Side-chain changes in a nanobody designed against a Burkholderiaceae transposase

The target is a transposase from Burkholderiaceae, or possibly one domain of it: MLFPPLRVRMKRKPVRGTLARYEERIVEVLGEARGQRVMIRSIHPDGIERQTAVKWVNLLPLDGQLF

The starting nanobody, numbered sequentially along the chain, is: QVQLVESGGGPVEAGGSLRLSCAASGRTSSSLLMAWFRQAPGKEREFLSVLFWSSGSPSIADSVKGRFTMSRDPAKITVYLQMNGLKPEDTAVYYCAAFDASKPIRGPFLTGPYDWGQGTQVTVSS

The two are predicted to dock like this:
């Protein structure tokens, strides 16, 4: 039995074009925003695209999301 | 459902290059997310790269950053994995996967939910 790996966090503020996990969605970073945030792009049902500013520390890198 | 066909695998000498292709068909949309994974014998599946179809912006896993790049052909629903500086440890079956980015992910990104291709073998000789 192996110990589960620890969840990997973003090490640095992601740059434009980075794909990451935010909550239950894969999102694209569009650029910097105020207050330690980045603007992200998410796609929702019926083709709706949403853009919102989120704290970049709440993004998870895709290759670190094994569990 | 999205149907995926990988091609471009084969034998290659260490230090060499290969370009893999993955053509998508079926129920595709602008919300398509396409990814490359690989699985070496006796190892777990490894994430390599992912791309939002609508923007064409790829994210590359740190383990292969600098050697592998991912791109798309905007004229057709096809993505590529360019692999340079190949090493024997890159020997694996390479899989293309597709996911509808409008759907939530309720678990590890590595496990999907994805539609998968059948894979293409890459064998790197020393």
């Amino acid at each position: 039995m192996l110990f589960p790996p620890l969840r990997v966090r973003m090490k640095r503020k992601p740059v434009r074009g980075t794909l990451a996990r935010y909550e239950e969605r894969i999102v694209e970073v569009l650029g910097e925003a105020r207050g330690q945030r980045v603007m992200i792009r998410s796609i929702h049902p019926d083709g709706i695209e949403r853009q919102t500013a989120v704290k970049w520390v709440n993004l998870l890198p895709l290759d670190g999301q094994l569990f | 459902q999205v149907q995926l066909v990988e091609s471009g695998g084969g034998p290659v000498e260490a230090g060499g290059s290969l370009r893999l292709s993955c053509a998508a068909s079926g129920r595709t949309s602008s919300s398509l997310l396409m990814a490359w994974f690989r699985q070496a014998p006796g190892k777990e599946r490894e994430f390599l790269s992912v791309l939002f179809w609508s923007s064409g912006s790829p994210s590359i896993a740190d383990s292969v950053k600098g050697r592998f790049t991912m791109s798309r052909d905007p004229a057709k629903i096809t993505v590529y994995l360019q692999m340079n500086g190949l090493k024997p440890e890159d020997t694996a079956v390479y899989y293309c996967a597709a996911f509808d980015a409008s759907k939530p992910i309720r678990g590890p990104f590595l496990t999907g939910p994805y539609d998968w291709g059948q894979g293409t073998q890459v064998t790197v000789s020393s």

All structures and effects described here come from computational prediction, and none has been confirmed by experiment.

The first mutant carries F52L in CDR2, where the phenylalanine lies against target L19, I26, V27, E28 and I43. With F52L, predicted binding stays about where it was, and the starting design remains the running best. Leucine reaches only target L19 and I43, which suggests that the wider coverage of the aromatic ring is dispensable.

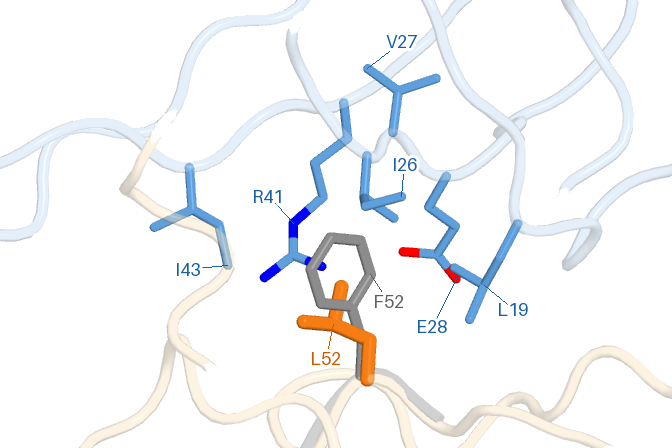
F52L beside target L19, I26, E28 and I43, with the old side chain in gray, the new one in orange and target residues in blue. Dashes in these pictures mark polar contacts in a single prediction; the discussion ignores those that don't recur across predictions.

F52L+S59G pairs the same change with another in CDR2, at a serine that rests against target L19. The predicted consequence is strengthened binding, and this mutant becomes the running best. L52 meets target L19, E28 and I43, G59 only grazes target L19, and framework residues F37 and F47 gain contact with target F67. Since F52L alone is neutral, the gain probably requires the small, flexible glycine, acting either by itself or together with leucine.

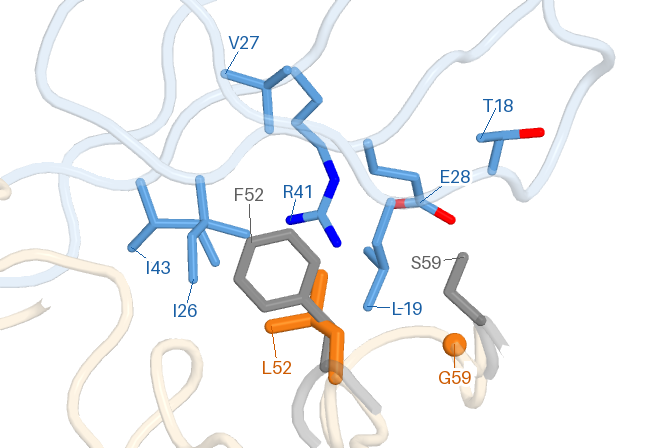
F52L+S59G with target L19, I26, E28 and I43.

S30L+S102G alters a CDR1 serine that skims target I43, G47 and E49, and a CDR3 serine that contacts target I43, H44 and P45 while its backbone hydrogen-bonds to target R25. The predicted direction of binding is downward, and the pair is set aside. G102 keeps the backbone bond but loses the other contacts, while L30 hardly reaches target I43. Lost packing at position 102 is a plausible cause, although neither change is tested alone.

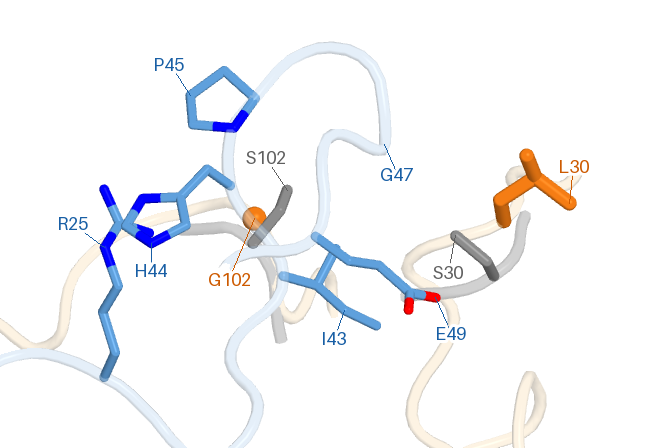
S30L+S102G with target R25, I43, H44 and P45.

S31Y replaces a CDR1 serine that sits against target I43. With S31Y in place, predicted binding is far weaker than for the running best. Tyrosine still touches target I43, but binder L52 loses that contact, and binder D62 comes close to the like-charged target D63. The large ring may crowd the site and disturb how the nanobody sits.

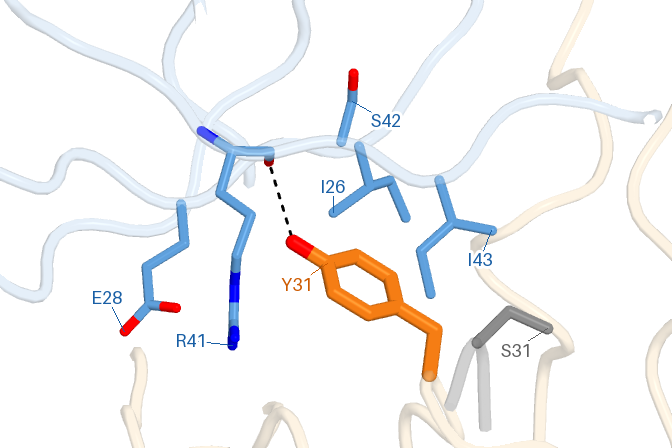
S31Y with target I26, E28, R41 and I43.

L33V+P108N changes a CDR1 leucine in marginal contact with target I26 and a CDR3 proline that brushes target Q65 and L66. This form of the binder is predicted to grip the target far less tightly. V33 now contacts target I26 and N108 contacts target F67, while binder F37 and V50 lose that phenylalanine. A polar amide may be a poor neighbour for the ring, but its effect cannot be separated from that of the valine.

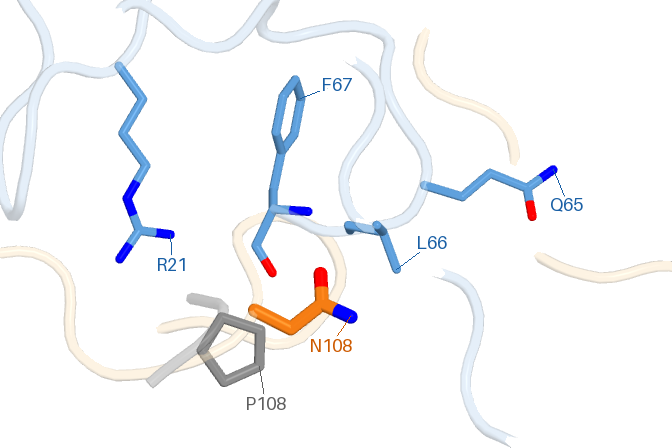
P108N with target R21, Q65, L66 and F67.

P108Y changes only that CDR3 proline at the fringe of target Q65 and L66. Predicted binding goes up, and P108Y joins F52L+S59G in the running best. Tyrosine lies against target F67, and framework F47 gains contacts with target L62 and L66 and a main-chain hydrogen bond with target G64. An aromatic ring probably suits this largely hydrophobic end of the target because it offers a broad nonpolar face.

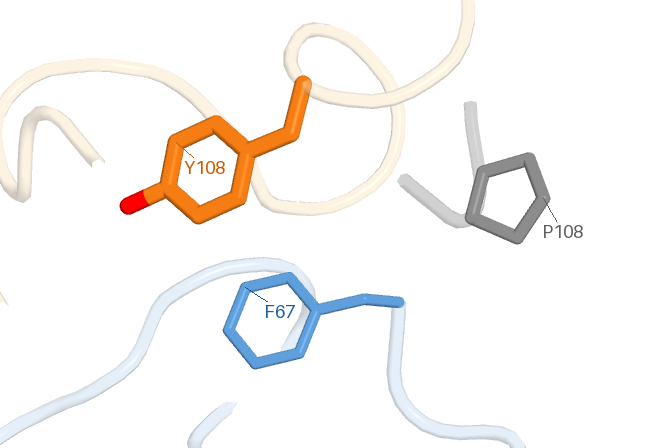
P108Y with target F67, the old binder laid onto the new pose.

F99L replaces a CDR3 phenylalanine that also contacts target F67. The consequence in the prediction is greatly weakened binding. Leucine finds no steady partner, the nanobody shifts on the target, and framework F47 loses target L62 and G64. The contact between the aromatic rings may help hold the whole binder in position.

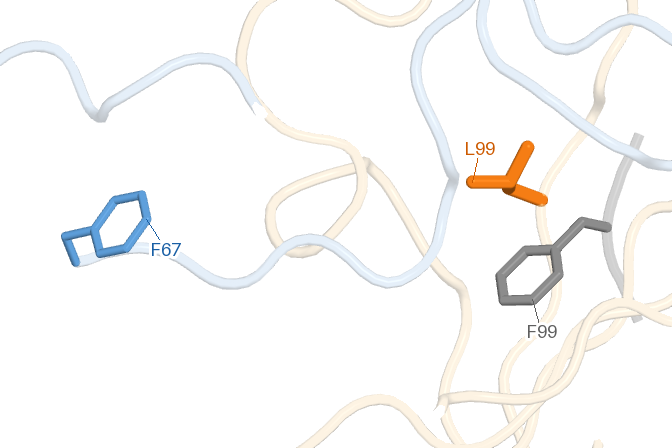
F99L with target F67.

S57W replaces a CDR2 serine that nestles among target G17, T18, L19 and E28, hydrogen-bonding to the glutamate and to the glycine backbone. Predicted binding moves sharply downward. Tryptophan retains only contact with target G17, the hydrogen bonds disappear, and the binder is displaced. The site appears to suit a small hydroxyl-bearing side chain, with little room for an indole.

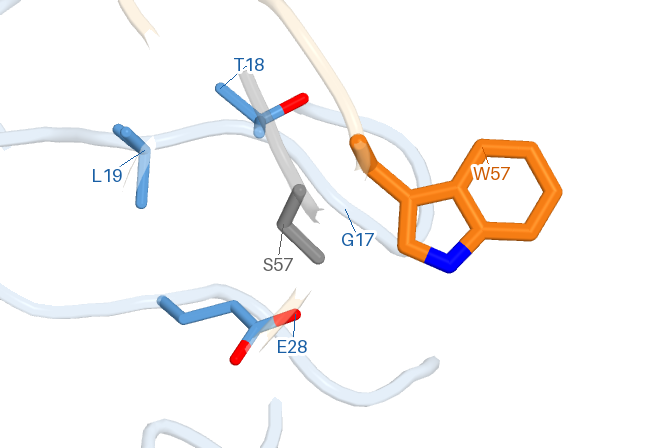
S57W with target G17, T18, L19 and E28.

S55N alters a nearby CDR2 serine that likewise hydrogen-bonds to target E28. With S55N in place, modelled binding is much weaker than for the running best. Asparagine keeps a hydrogen bond and presses against target E28, but binder L52 loses that residue and framework F47 loses its main-chain bond to target G64. The longer side chain may crowd the glutamate, though the contacts do not fully explain so large a loss.

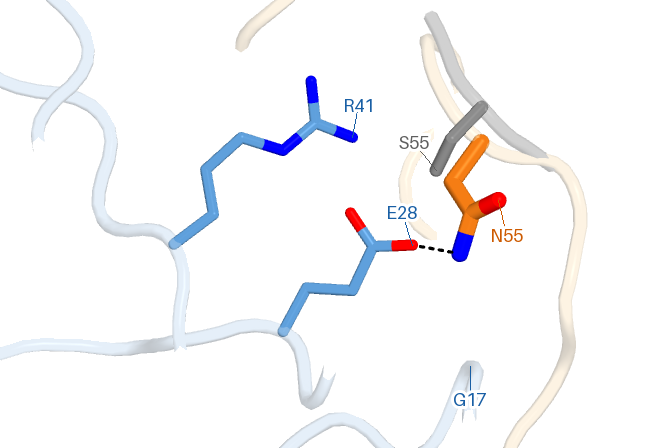
S55N with target G17, E28 and R41.

P58T changes a CDR2 proline whose backbone hydrogen-bonds to that of target L19. The P58T form is predicted to grip the target more tightly, and the change is carried forward with F52L+S59G+P108Y. Threonine keeps this bond and also pairs with the backbone of target G17. Unlike proline, it has a backbone NH to donate, so better pairing with the target strand probably outweighs the contacts that binder F47 loses with target G64 and L66.

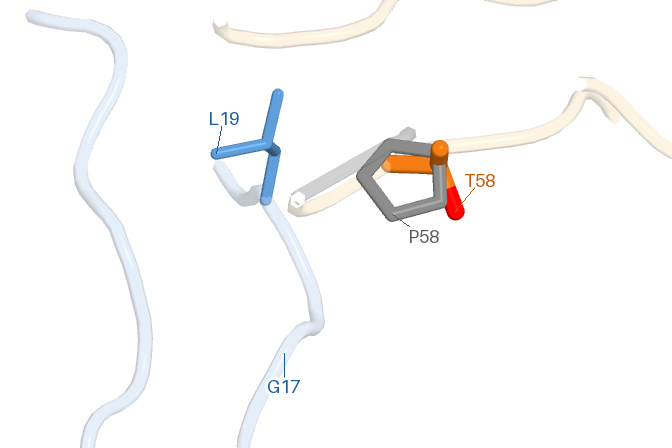
P58T with target G17 and L19.

S57P returns to the CDR2 serine that now contacts target G17, L19 and E28 and hydrogen-bonds to the last of these. Predicted binding goes down steeply. Proline touches the same residues but cannot donate the hydrogen bond, and binder L52 also loses target E28. Tryptophan and proline differ greatly in size yet both forfeit this bond, which points to the serine hydroxyl as the important feature.

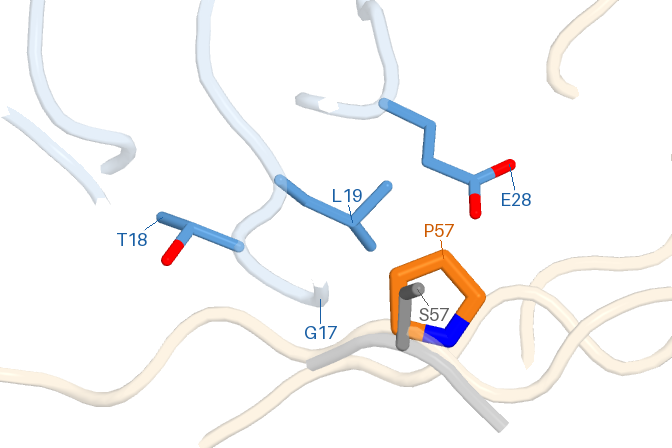
S57P with target G17, T18, L19 and E28.

T58P+I105P alters the CDR2 threonine paired with target G17 and L19, and a CDR3 isoleucine that contacts target R21, E24, R25, I26 and L66 and shares a main-chain hydrogen bond with the glutamate. The computed consequence is severely weakened binding. The binder cannot be placed reliably, so no new contacts can be described. Proline removes a backbone NH at each site and may disrupt both pairings, but the share of each change is unknown.

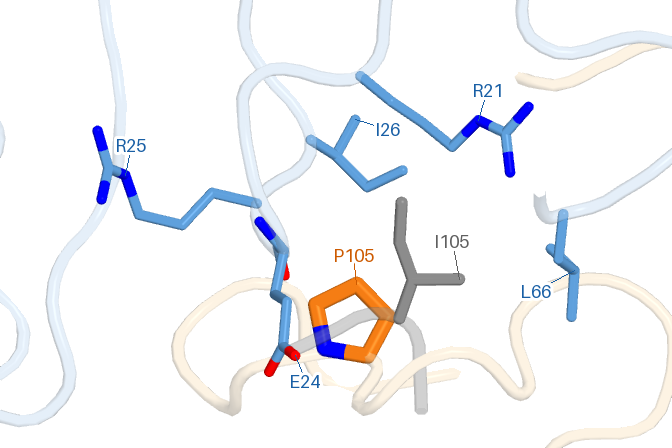
I105P with target R21, E24, R25, I26 and L66.

L33H replaces the CDR1 leucine, which lies just within reach of target L19 and I26. The direction of predicted binding is strongly downward. Histidine makes fuller contact with target I26, but binder L52 loses target E28 and I43, and binder S57 loses target G17. A polar ring beside these hydrophobic residues may unsettle the adjoining CDR2 contacts.

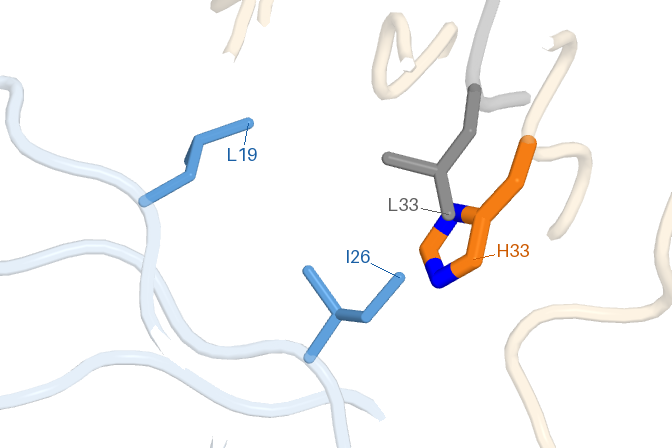
L33H with target L19 and I26.

A101M lengthens a CDR3 alanine that lightly touches target R25 and I43. With A101M in place, predicted binding is about the same as for the running best, and the change is not kept. Methionine reaches target I26, V27 and I43, while binder L52 loses target I43. The new packing may simply be offset by what it displaces.

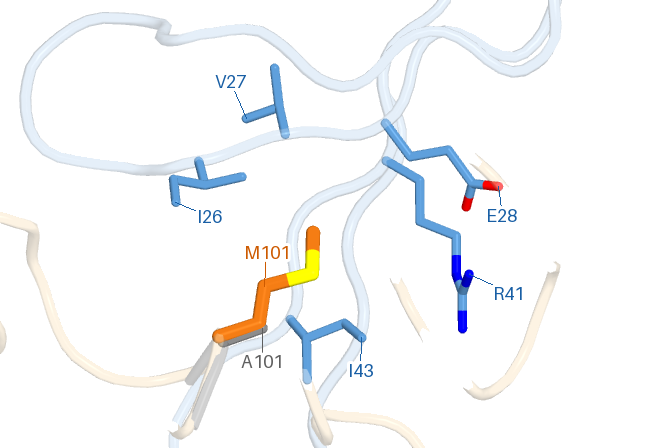
A101M with target I26, V27 and I43.

F99L+Y108P changes two CDR3 aromatics that contact target F67, the tyrosine also touching target I26. This form is expected to grip the target less tightly. P108 still meets target F67, but L99 merely grazes target I26, and framework F37 and F47 both lose target F67. Breaking up the aromatic cluster is the likely cause, in keeping with the earlier result for F99L alone.

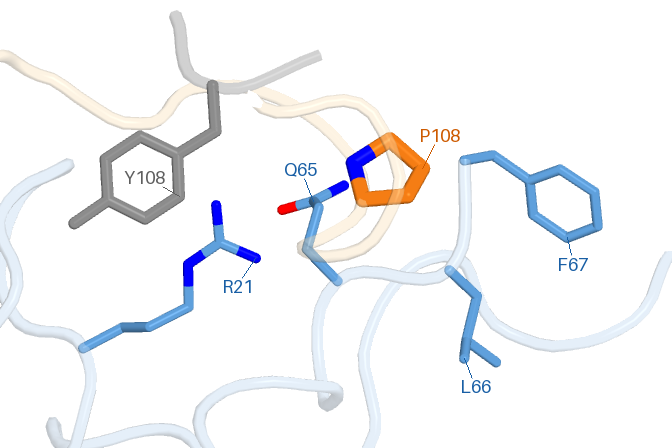
Y108P with target R21, Q65, L66 and F67, the old binder laid onto the new pose.

F99R puts a charged residue in place of the CDR3 phenylalanine next to target F67. Predicted binding goes down. Arginine lies against target I26 instead, while binder F37 loses target F67 and binder F47 loses target L62. Neither leucine nor arginine preserves the original contact, which suggests that this position favors an aromatic ring.

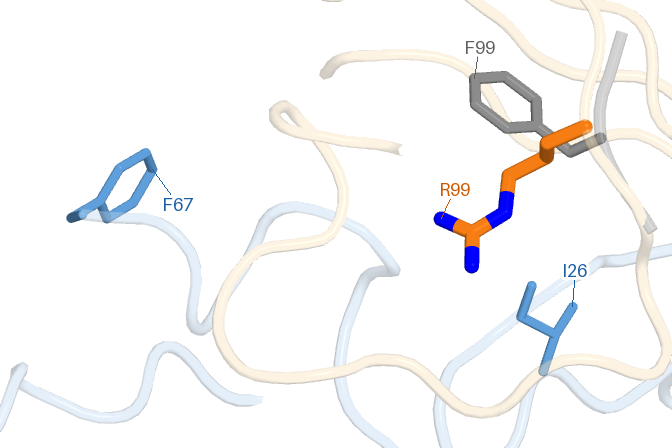
F99R with target I26 and F67.

P104Y+R106K alters two CDR3 residues in glancing contact with target E24, the proline also skirting target R25. The predicted consequence is weakened binding. Y104 hydrogen-bonds to the backbone of target E24 and touches target H44, and K106 contacts target E24. Binder S102, however, loses its bond to target R25 and its contacts with target I43 and H44. That loss may outweigh the gains, though it cannot be assigned to either change.

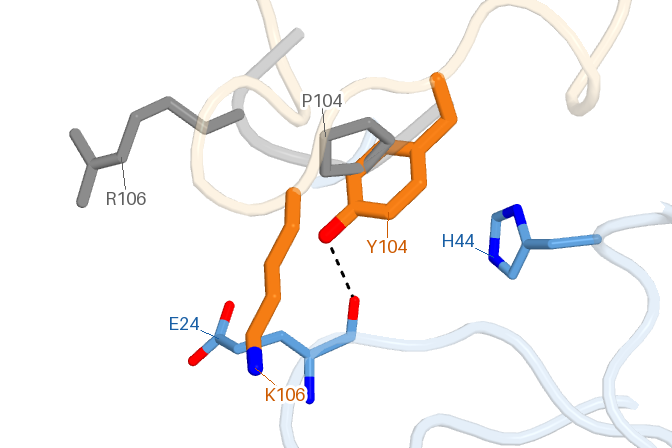
P104Y+R106K with target E24 and H44, the old binder laid onto the new pose.

The best design overall carries F52L+P58T+S59G+P108Y. It is predicted to bind far better than the starting nanobody, and its interface is modelled with confidence.

Its sequence is: QVQLVESGGGPVEAGGSLRLSCAASGRTSSSLLMAWFRQAPGKEREFLSVLLWSSGSTGIADSVKGRFTMSRDPAKITVYLQMNGLKPEDTAVYYCAAFDASKPIRGYFLTGPYDWGQGTQVTVSS

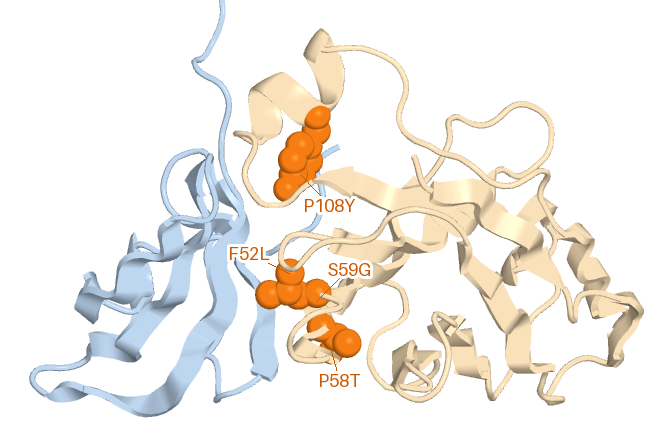
The final complex, with the target in pale blue, the binder in pale orange and the side chains that differ from the start as orange spheres.

The predictions favor a binder that hydrogen-bonds to the target's strands and surrounds target F67 with aromatic rings, supplied here by framework F37 and F47 and by F99, Y108 and F109 in CDR3. In CDR2 they favor serines at 55 and 57 for bonding to target E28, a residue with a free backbone NH at 58 for pairing along target G17 and L19, and glycine at 59 alongside a hydrophobic leucine at 52. In CDR3 they support keeping the small S102 against target I43, H44 and P45, and the hydrophobic I105 against target I26 with its backbone paired to target E24, although these two positions are changed only in double mutants.

The predictions disfavor larger side chains at binder positions 31, 55 and 57, histidine at 33, proline where a hydrogen-bond donor is needed, and loss of the aromatic rings at 99 and 108. New contacts alone do not ensure stronger predicted binding, particularly when they come at the expense of those around target E28, I43 and F67.